The starting design is an 87-residue minibinder modelled against a bacterial MOSC domain-containing protein.

Target: MPEQSSLQTLFDTLPQTGRVEWIGIRPARGEPMQALDSVSVTPGKGLEGDRFKGRETSKRQVTLIQKEHLHAIASCLHREAIEPEIFRRNIVVSGLNLLALKDKRFRIGGVVLEYTGLCHPCSKMETALGPGGYNAMRGHGGITTRVVEGGELALGDGVQALL

Starting design: GLNTSPSAEDINDRDYWFFLEIDEDGRLNAVMRIVADKEEIGTVSAFDVLAVLMSFAEEEGVSLDESSFRPVYDEDGTEVDVYVRAR

In silico complex, binder last:
């Protein structure tokens, strides 16, 4: 096989299947996130009830963060745990390295998402997490996505790349 | 304008995107385009915007001159472009 084809095989070898551990929406400006058991997802609108406003080409329709990274952030801050609501990401996923989804689409339940970039922490994470929180979250802030195909997703759903 | 102190509103609650642009003077700029109307933009922290924009620039290997931070408001009042020049 050509060497480029071999590199593509390497990048596409992703037997990991993630799991949805937590789902949340941001209902209004300044209000805490609300945790959900399941949610409808629509191209251009993201999660039903979420504050996101945009269109089908928007790059931040749904945000995801790894559960493992929540633990890493907590560890850096010498805390046992940090509630998912603090991070203001829509979906917490375990068991899949979200960065490996770069240049890929992936399925959760009935929903297809497309990776669009890293979701960087803002300076408000210093307030939310305390001194050093912003730096603890750098590189662990999750990803942004576009909704390619709408549908329903729920806690416990598998998360898998479409290769 | 943008709020110049830490505010209640998290910039990550808004739709925005990052891009690089060469201006009329041939200078490279990092730009964050934020979807917000004139009234809403007043609750968005300039400090928060800058922090996120600096992270995007860092991914691109671009060093920014923070003192050049400037917002440009859309005539229709639906978007704000925040510019910071590369060093």
């Amino acid at each position: 096989m050509p060497e480029q084809s071999s590199l593509q095989t390497l990048f596409d070898t992703l037997p990991q299947t993630g799991r949805v551990e937590w789902i949340g929406i941001r209902p209004a400006r300044g209000e805490p996130m609300q945790a959900l058991d399941s949610v409808s997802v629509t191209p251009g609108k993201g999660l039903e009830g979420d504050r996101f406003k945009g269109r089908e080409t928007s790059k931040r329709q749904v945000t995801l963060i790894q559960k493992e990274h929540l633990h890493a952030i907590a560890s850096c801050l010498h805390r046992e745990a940090i509630e998912p609501e603090i991070f203001r990401r829509n979906i917490v996923v375990s068991g899949l390295n979200l960065l490996a989804l770069k240049d890929k689409r992936f399925r959760i339940g009935g929903v297809v998402l497309e990776y669009t970039g890293l979701c960087h922490p803002c300076s408000k994470m210093e307030t939310a997490l305390g001194p050093g929180g912003y730096n603890a979250m750098r590189g662990h802030g999750g990803i942004t996505t576009r909704v390619v195909e709408g549908g329903e997703l729920a806690l416990g759903d598998g998360v898998q790349a479409l290769l | 304008g943008l709020n110049t102190s830490p505010s209640a509103e998290d910039i990550n609650d808004r739709d925005y995107w990052f891009f690089l642009e060469i201006d009329e003077d041939g200078r490279l700029n990092a730009v964050m385009r934020i979807v917000a109307d004139k009234e809403e933009i007043g609750t968005v922290s300039a400090f928060d915007v800058l922090a996120v924009l600096m992270s995007f620039a860092e991914e691109e290997g671009v060093s920014l001159d923070e003192s050049s931070f400037r917002p440009v408001y859309d005539e229709d009042g639906t978007e704000v472009d925040v510019y910071v020049r590369a060093r």

Every structure and binding outcome here is computed, with no experimental measurement behind it.

The binder sits on the target using a loop and a helix. The loop, from Glu9 to Asp15, is rich in acidic residues and meets the target's Arg26, Arg29, Arg51, Arg60 and Arg88. The binder's second helix lies across target His120, Cys122, Ser123 and Lys124. Below, target residues are always identified as such, and all others belong to the binder.

## Phe18→Leu and Glu58→Asp

Do Phe18→Leu and Glu58→Asp together raise, lower or preserve binding?

Prediction: They raise it, and this mutant becomes the current lead. On the first strand, Leu18 grazes target His120, where phenylalanine had no steady contact. On the second helix, Asp58 keeps the salt bridge to target Arg138. Nearby, Ala51 settles against target Cys122, and Ser55 switches its hydrogen bond from target Tyr134 to target His120. The helix may sit better, though neither substitution can be credited alone.

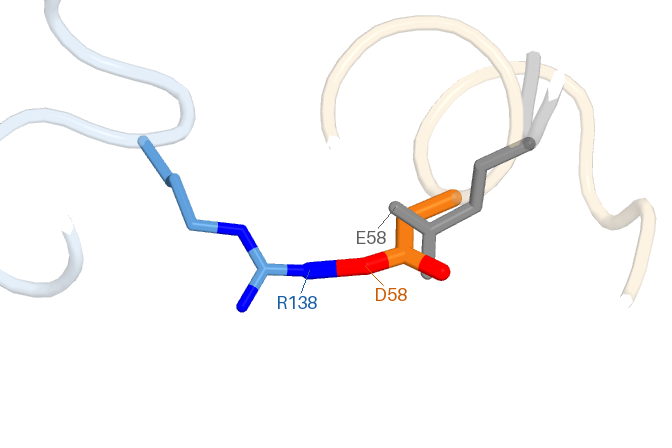
Glu58→Asp beside target Arg138, with the old side chain gray, the new one orange and the target blue. These views use one predicted model apiece and draw its polar contacts as dashes; a bond that most other predictions lack is treated as absent in the text.

## Asp10→Ile and Glu79→Thr

Will the mutant carrying Asp10→Ile and Glu79→Thr bind worse?

Prediction: Yes, far worse, with no reliable bound arrangement. In the current lead, the loop's Asp10 rests against target Lys124, and Glu79 on the fourth strand pairs with target Arg55. Removing both negative charges probably weakens attraction to this basic surface.

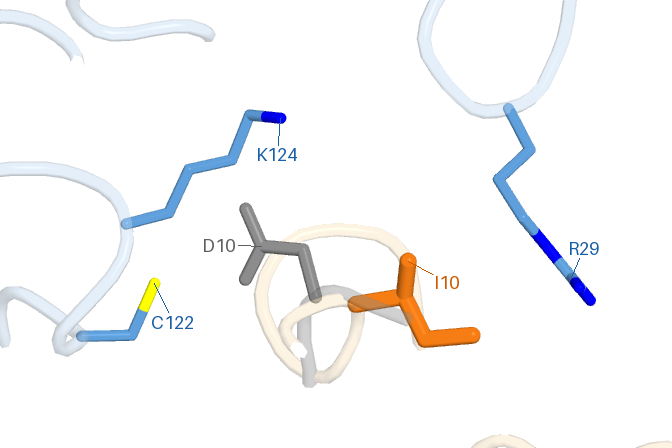
Asp10→Ile with target Arg29, Cys122 and Lys124.

## Ala51→Ser and Asp58→Glu

Do Ala51→Ser and Asp58→Glu disrupt association with the target?

Prediction: No, association is about the same, and the current lead stays. Ser51 keeps alanine's contacts and adds a hydrogen bond to the backbone of target Ser123, but its helix neighbor Asp48 loses one to that same backbone, perhaps an even trade. Either acid at position 58 reaches target Arg138.

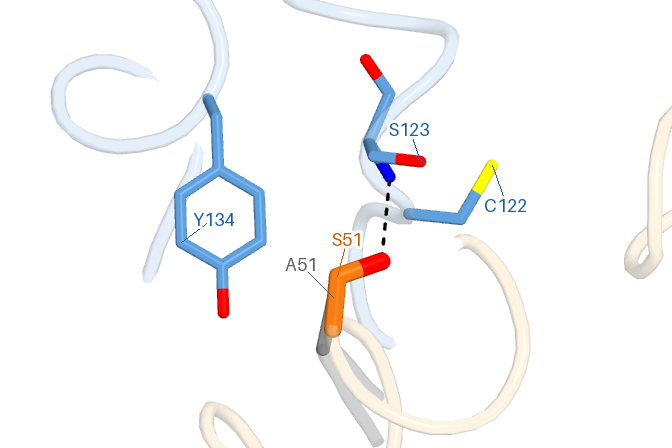
Ala51→Ser with target Cys122, Ser123 and Tyr134.

## Trp17→Glu

Does Trp17→Glu strengthen binding, weaken it or leave it unchanged?

Prediction: It strengthens binding and joins the current lead. Both side chains lie against target Lys59 from the first strand. Glutamate also offers a charge complementary to the lysine, which likely suits this spot better than a bulky aromatic ring.

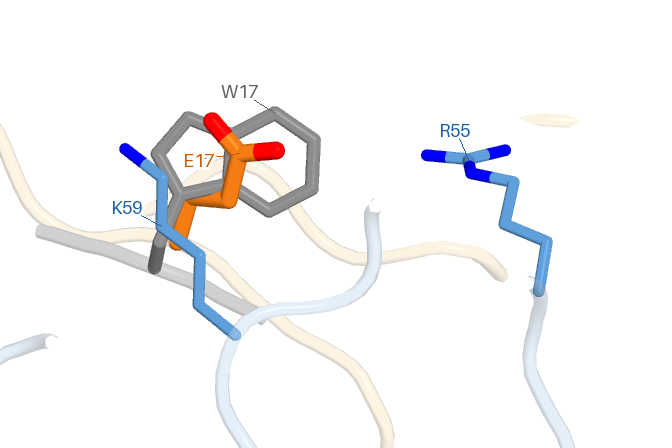
Trp17→Glu with target Arg55 and Lys59.

## Glu59→Ser

Is the Glu59→Ser mutant a weaker binder?

Prediction: Yes, much weaker. Glu59 extends from the second helix to target Leu118 and His120, and serine appears too short to reach them. The losses spread along the helix: Asp48 gives up its salt bridge to target Lys124, and Ala51 comes away from target Cys122 and Ser123.

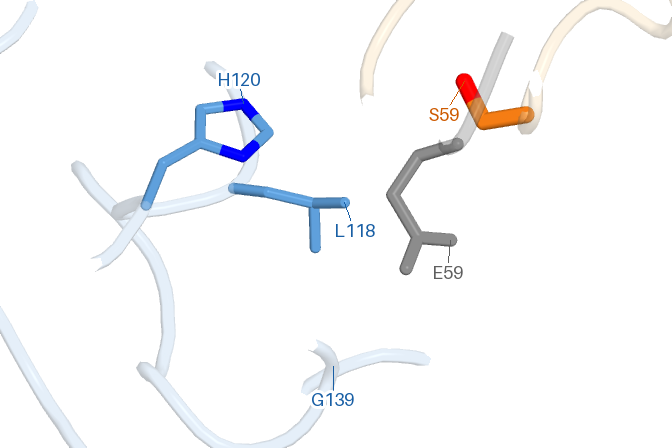
Glu59→Ser with target Leu118, His120 and Gly139.

## Asp15→Gly

Does Asp15→Gly interfere with binding?

Prediction: Yes, severely. Asp15 leans on target Phe52 and hydrogen-bonds to target Ser58, whereas glycine only brushes target Phe52 and Lys53. Besides losing that bond, glycine may make the loop more flexible and costlier to hold in place.

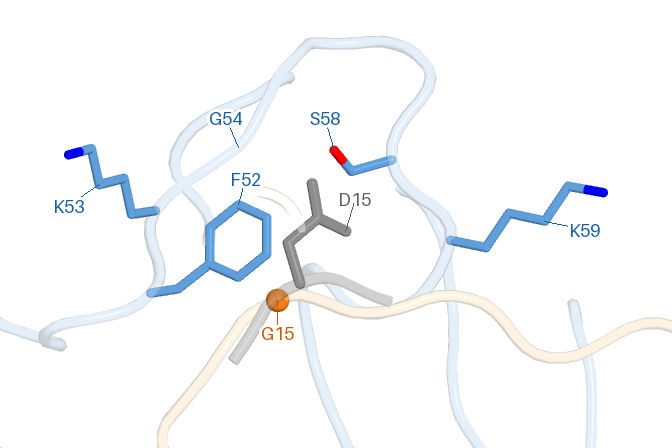
Asp15→Gly with target Phe52, Lys53 and Ser58.

## Asp10→Arg and Val35→Leu

Is binding raised, lowered or preserved by Asp10→Arg with Val35→Leu?

Prediction: It is lowered. Arg10 still touches target Lys124 but brings a positive charge up against target Arg88. On the second strand, Leu35 loses valine's faint contact with target Arg55. Charge repulsion is a plausible cause, though not isolated here, and a new hydrogen bond from Asp48 to the backbone of target Lys124 does not appear to compensate.

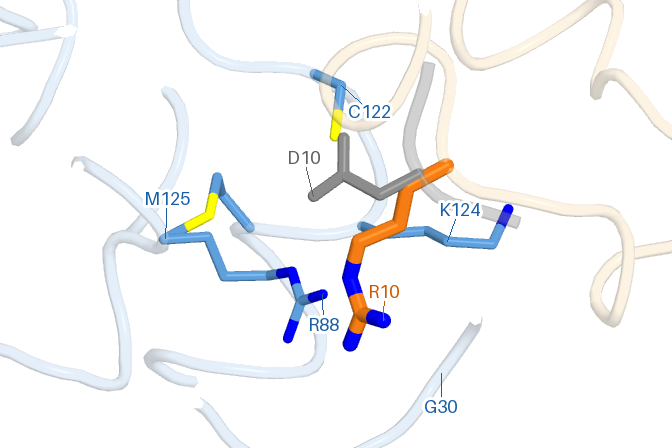
Asp10→Arg with target Arg88, Cys122 and Lys124.

## Val52→Ser

Is the Val52→Ser mutant going to bind worse?

Prediction: Yes, far worse, and it cannot be placed on the target with confidence. Val52 presses against target Cys122 from the second helix. A small, polar serine probably cannot replace that hydrophobic contact.

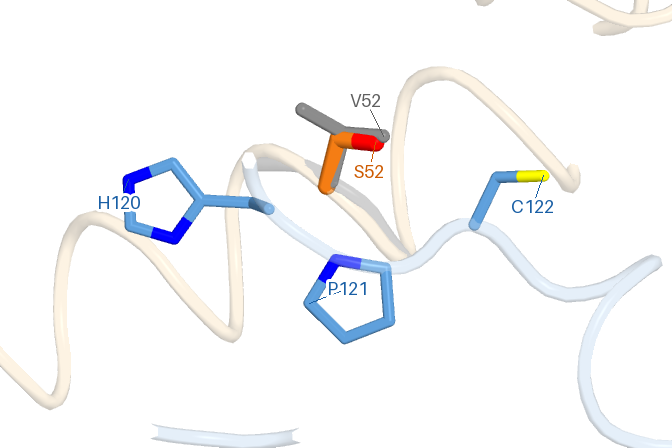
Val52→Ser with target His120, Pro121 and Cys122.

## Asp15→Gln

Does Asp15→Gln disrupt the association?

Prediction: Yes, it weakens it. Glutamine touches target Phe52, Ser58 and Arg60, but lacks aspartate's hydrogen bond to target Ser58. Like glycine, it sacrifices that bond and a negative charge, though its extra packing may explain the smaller penalty.

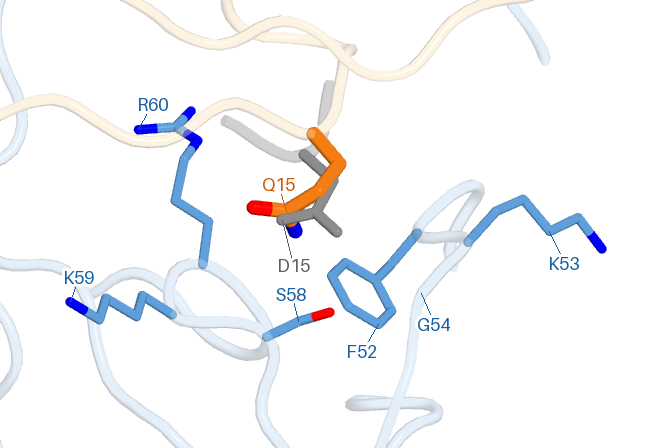
Asp15→Gln with target Phe52, Ser58 and Arg60.

## Glu9→Asp and Ser55→Asp

Do Glu9→Asp and Ser55→Asp improve, reduce or maintain binding?

Prediction: They reduce it. In the loop, the shorter Asp9 keeps the salt bridge to target Arg29 but loses the one to target Arg51. On the helix, Asp55 exchanges a hydrogen bond to target His120 for a salt bridge to target Arg138. Although Asp13 and Val52 gain contacts, Ala51 loses its packing against target Cys122 and Ser123 and its backbone hydrogen bond to target Tyr134, suggesting a shifted helix.

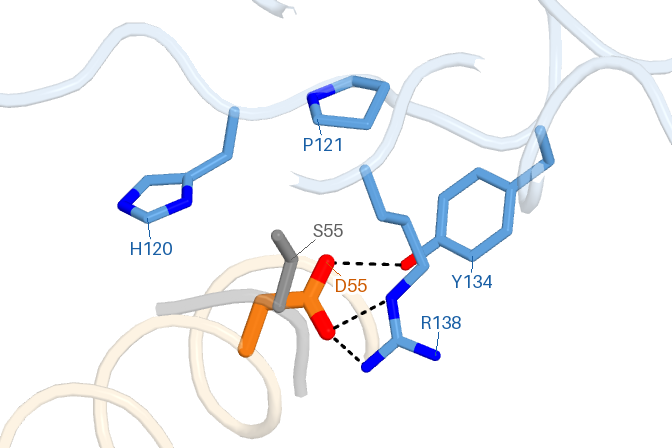
Ser55→Asp with target His120, Tyr134 and Arg138.

## Leu18→Val and Phe56→Tyr

Will the mutant with Leu18→Val and Phe56→Tyr bind less well?

Prediction: Yes, less well. On the helix, Tyr56 lies against target His120 as phenylalanine does. Val18, however, loses leucine's light touch on that histidine, and Asn12 no longer hydrogen-bonds to its backbone. A looser fit around this target residue may be responsible.

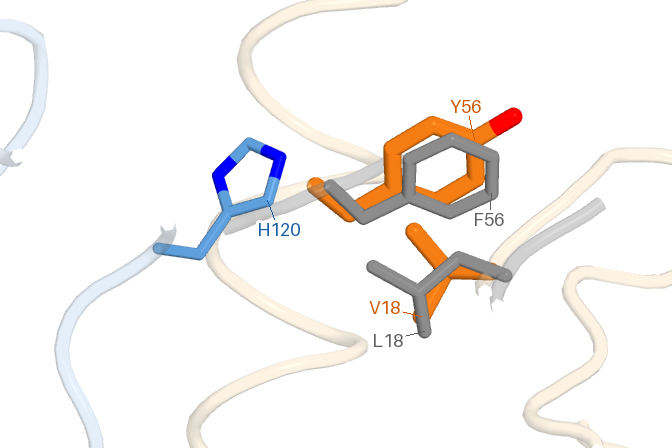
Phe56→Tyr and Leu18→Val with target His120.

## Glu9→Asp and Phe56→Tyr

Does combining Glu9→Asp with Phe56→Tyr disturb binding?

Prediction: No, binding is about equal, and neither substitution is kept. Asp9 again holds target Arg29 while releasing target Arg51, and Tyr56 keeps a ring against target His120. Their tolerance here points to Ser55→Asp and Leu18→Val as the likelier liabilities in the previous two mutants.

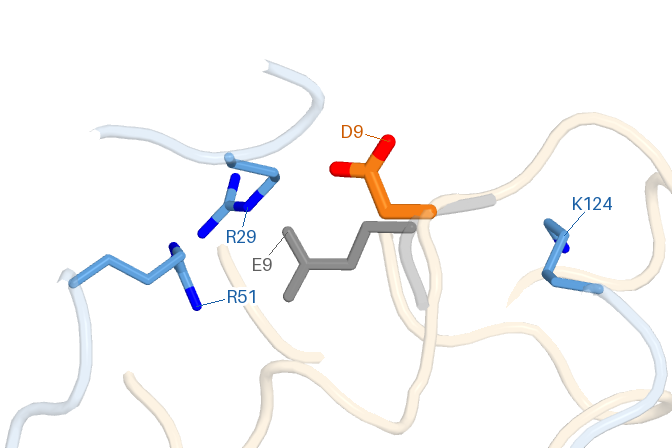
Glu9→Asp with target Arg29, Arg51 and Lys124.

## Ile11→Arg

Does Ile11→Arg raise, lower or preserve binding?

Prediction: It lowers binding sharply, leaving no dependable model of the complex. Ile11 gives the loop a hydrophobic contact with target Cys122. Arginine is longer and positively charged, probably a poor match so near target Lys124.

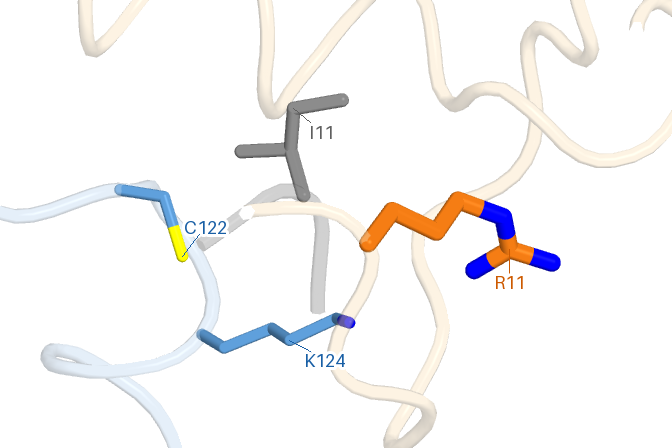
Ile11→Arg with target Cys122 and Lys124.

## Ser55→Asp

Will a mutant with only Ser55→Asp bind worse?

Prediction: Yes, far worse. Aspartate gains a salt bridge to target Arg138 and a hydrogen bond to target Tyr134, but loses serine's bond to target His120. Ala51 also stops packing against target Cys122, Ser123 and Tyr134, so the new bonds seem to cost the helix its close fit. The contacts do not explain why the penalty is milder alongside Glu9→Asp.

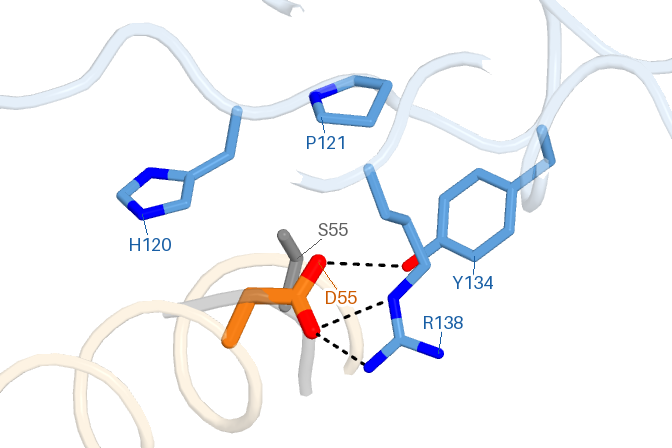
Ser55→Asp with target His120, Pro121, Tyr134 and Arg138.

## Phe56→Val

Does Phe56→Val disrupt association with the target?

Prediction: Yes, badly, and no convincing binding mode emerges. Phenylalanine and tyrosine both set an aromatic ring against target His120. Valine probably lacks the reach, and its branched side chain is also less suited to a helix.

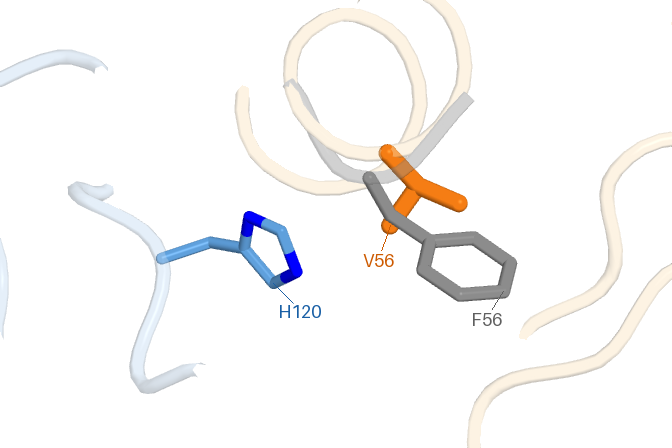
Phe56→Val with target His120.

## Ala51→Glu and Ser55→Gln

Does binding rise, fall or hold with Ala51→Glu and Ser55→Gln?

Prediction: It falls steeply, and the binder's placement becomes uncertain. In the current lead, Ala51 nestles against target Cys122, Ser123 and Tyr134, while Ser55 bonds to target His120. Longer side chains may prop the helix away from the surface, though either substitution could be responsible.

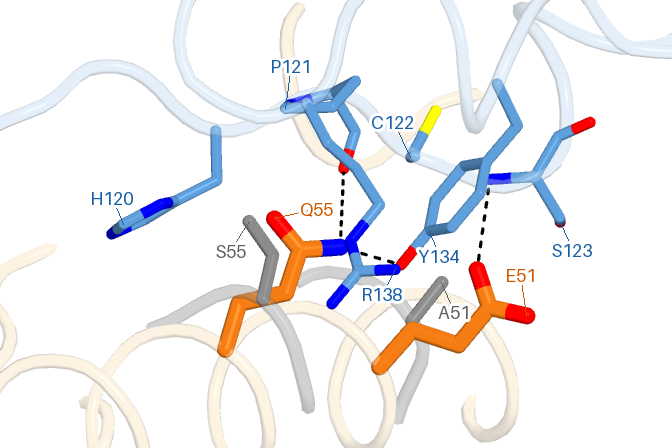
Ala51→Glu and Ser55→Gln with target His120, Cys122, Ser123 and Tyr134.

## Tyr16→Phe

Is the Tyr16→Phe mutant a poorer binder?

Prediction: No, it binds about equally, and the current lead keeps tyrosine. Phenylalanine loses the hydrogen bond to target Arg60 but still rests against it. At this first-strand position, the hydroxyl seems dispensable.

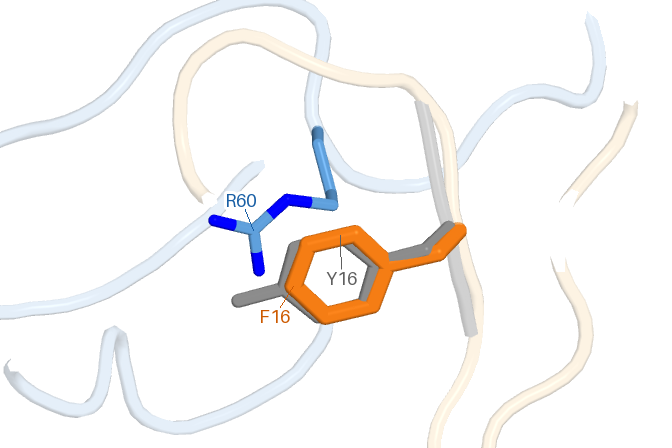
Tyr16→Phe with target Arg60.

## Arg14→Phe

Does Arg14→Phe hinder association?

Prediction: No, it promotes association, and this mutant becomes the current lead. Arg14 places a positive charge near target Arg29. Phenylalanine removes that charge while keeping the loop's backbone hydrogen bond to target Arg60. Relief from repulsion likely outweighs the salt bridge lost between Asp48 and target Lys124.

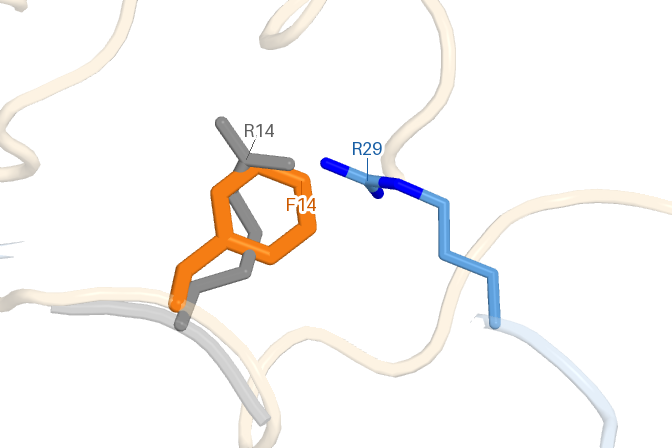
Arg14→Phe with target Arg29.

## What this target wants

The best design overall carries Arg14→Phe, Trp17→Glu, Phe18→Leu and Glu58→Asp. It has a confidently modelled interface and is predicted to bind far better than the start.

Final design: GLNTSPSAEDINDFDYELFLEIDEDGRLNAVMRIVADKEEIGTVSAFDVLAVLMSFADEEGVSLDESSFRPVYDEDGTEVDVYVRAR

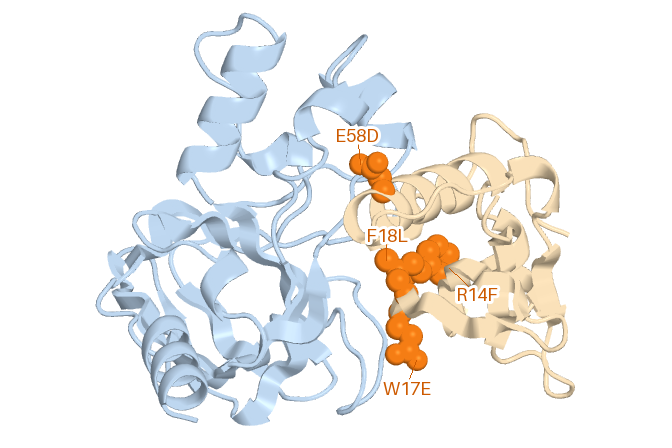
The whole final complex, with the target pale blue, the binder pale orange and side chains that differ from the start as orange spheres.

In and around the binder's loop, the predictions favor acidic side chains facing the target's arginines and lysines. In the final model, Glu9 pairs with target Arg29, Asp13 with target Arg26 and Arg88, and Glu17 with target Lys59, while Asp10 lies against target Lys124. Asn12 supplies hydrogen bonds to target Arg26, Arg60 and His120. Aspartate is preferred at position 15, where it bonds to target Ser58, and either tyrosine or phenylalanine serves at 16. Arginine is best avoided at 11 and 14, and probably at 10.

Along the second helix, the predictions favor a close fit: alanine or serine at 51, hydrophobic valine at 52, serine at 55, an aromatic ring at 56, an acid at 58 and the reach of glutamate at 59. Leucine at 18 appears to complete the fit around target His120. Avoid trimming the side chains at 52, 56 and 59, or putting larger or charged ones at 51 and 55, even where that would add a salt bridge.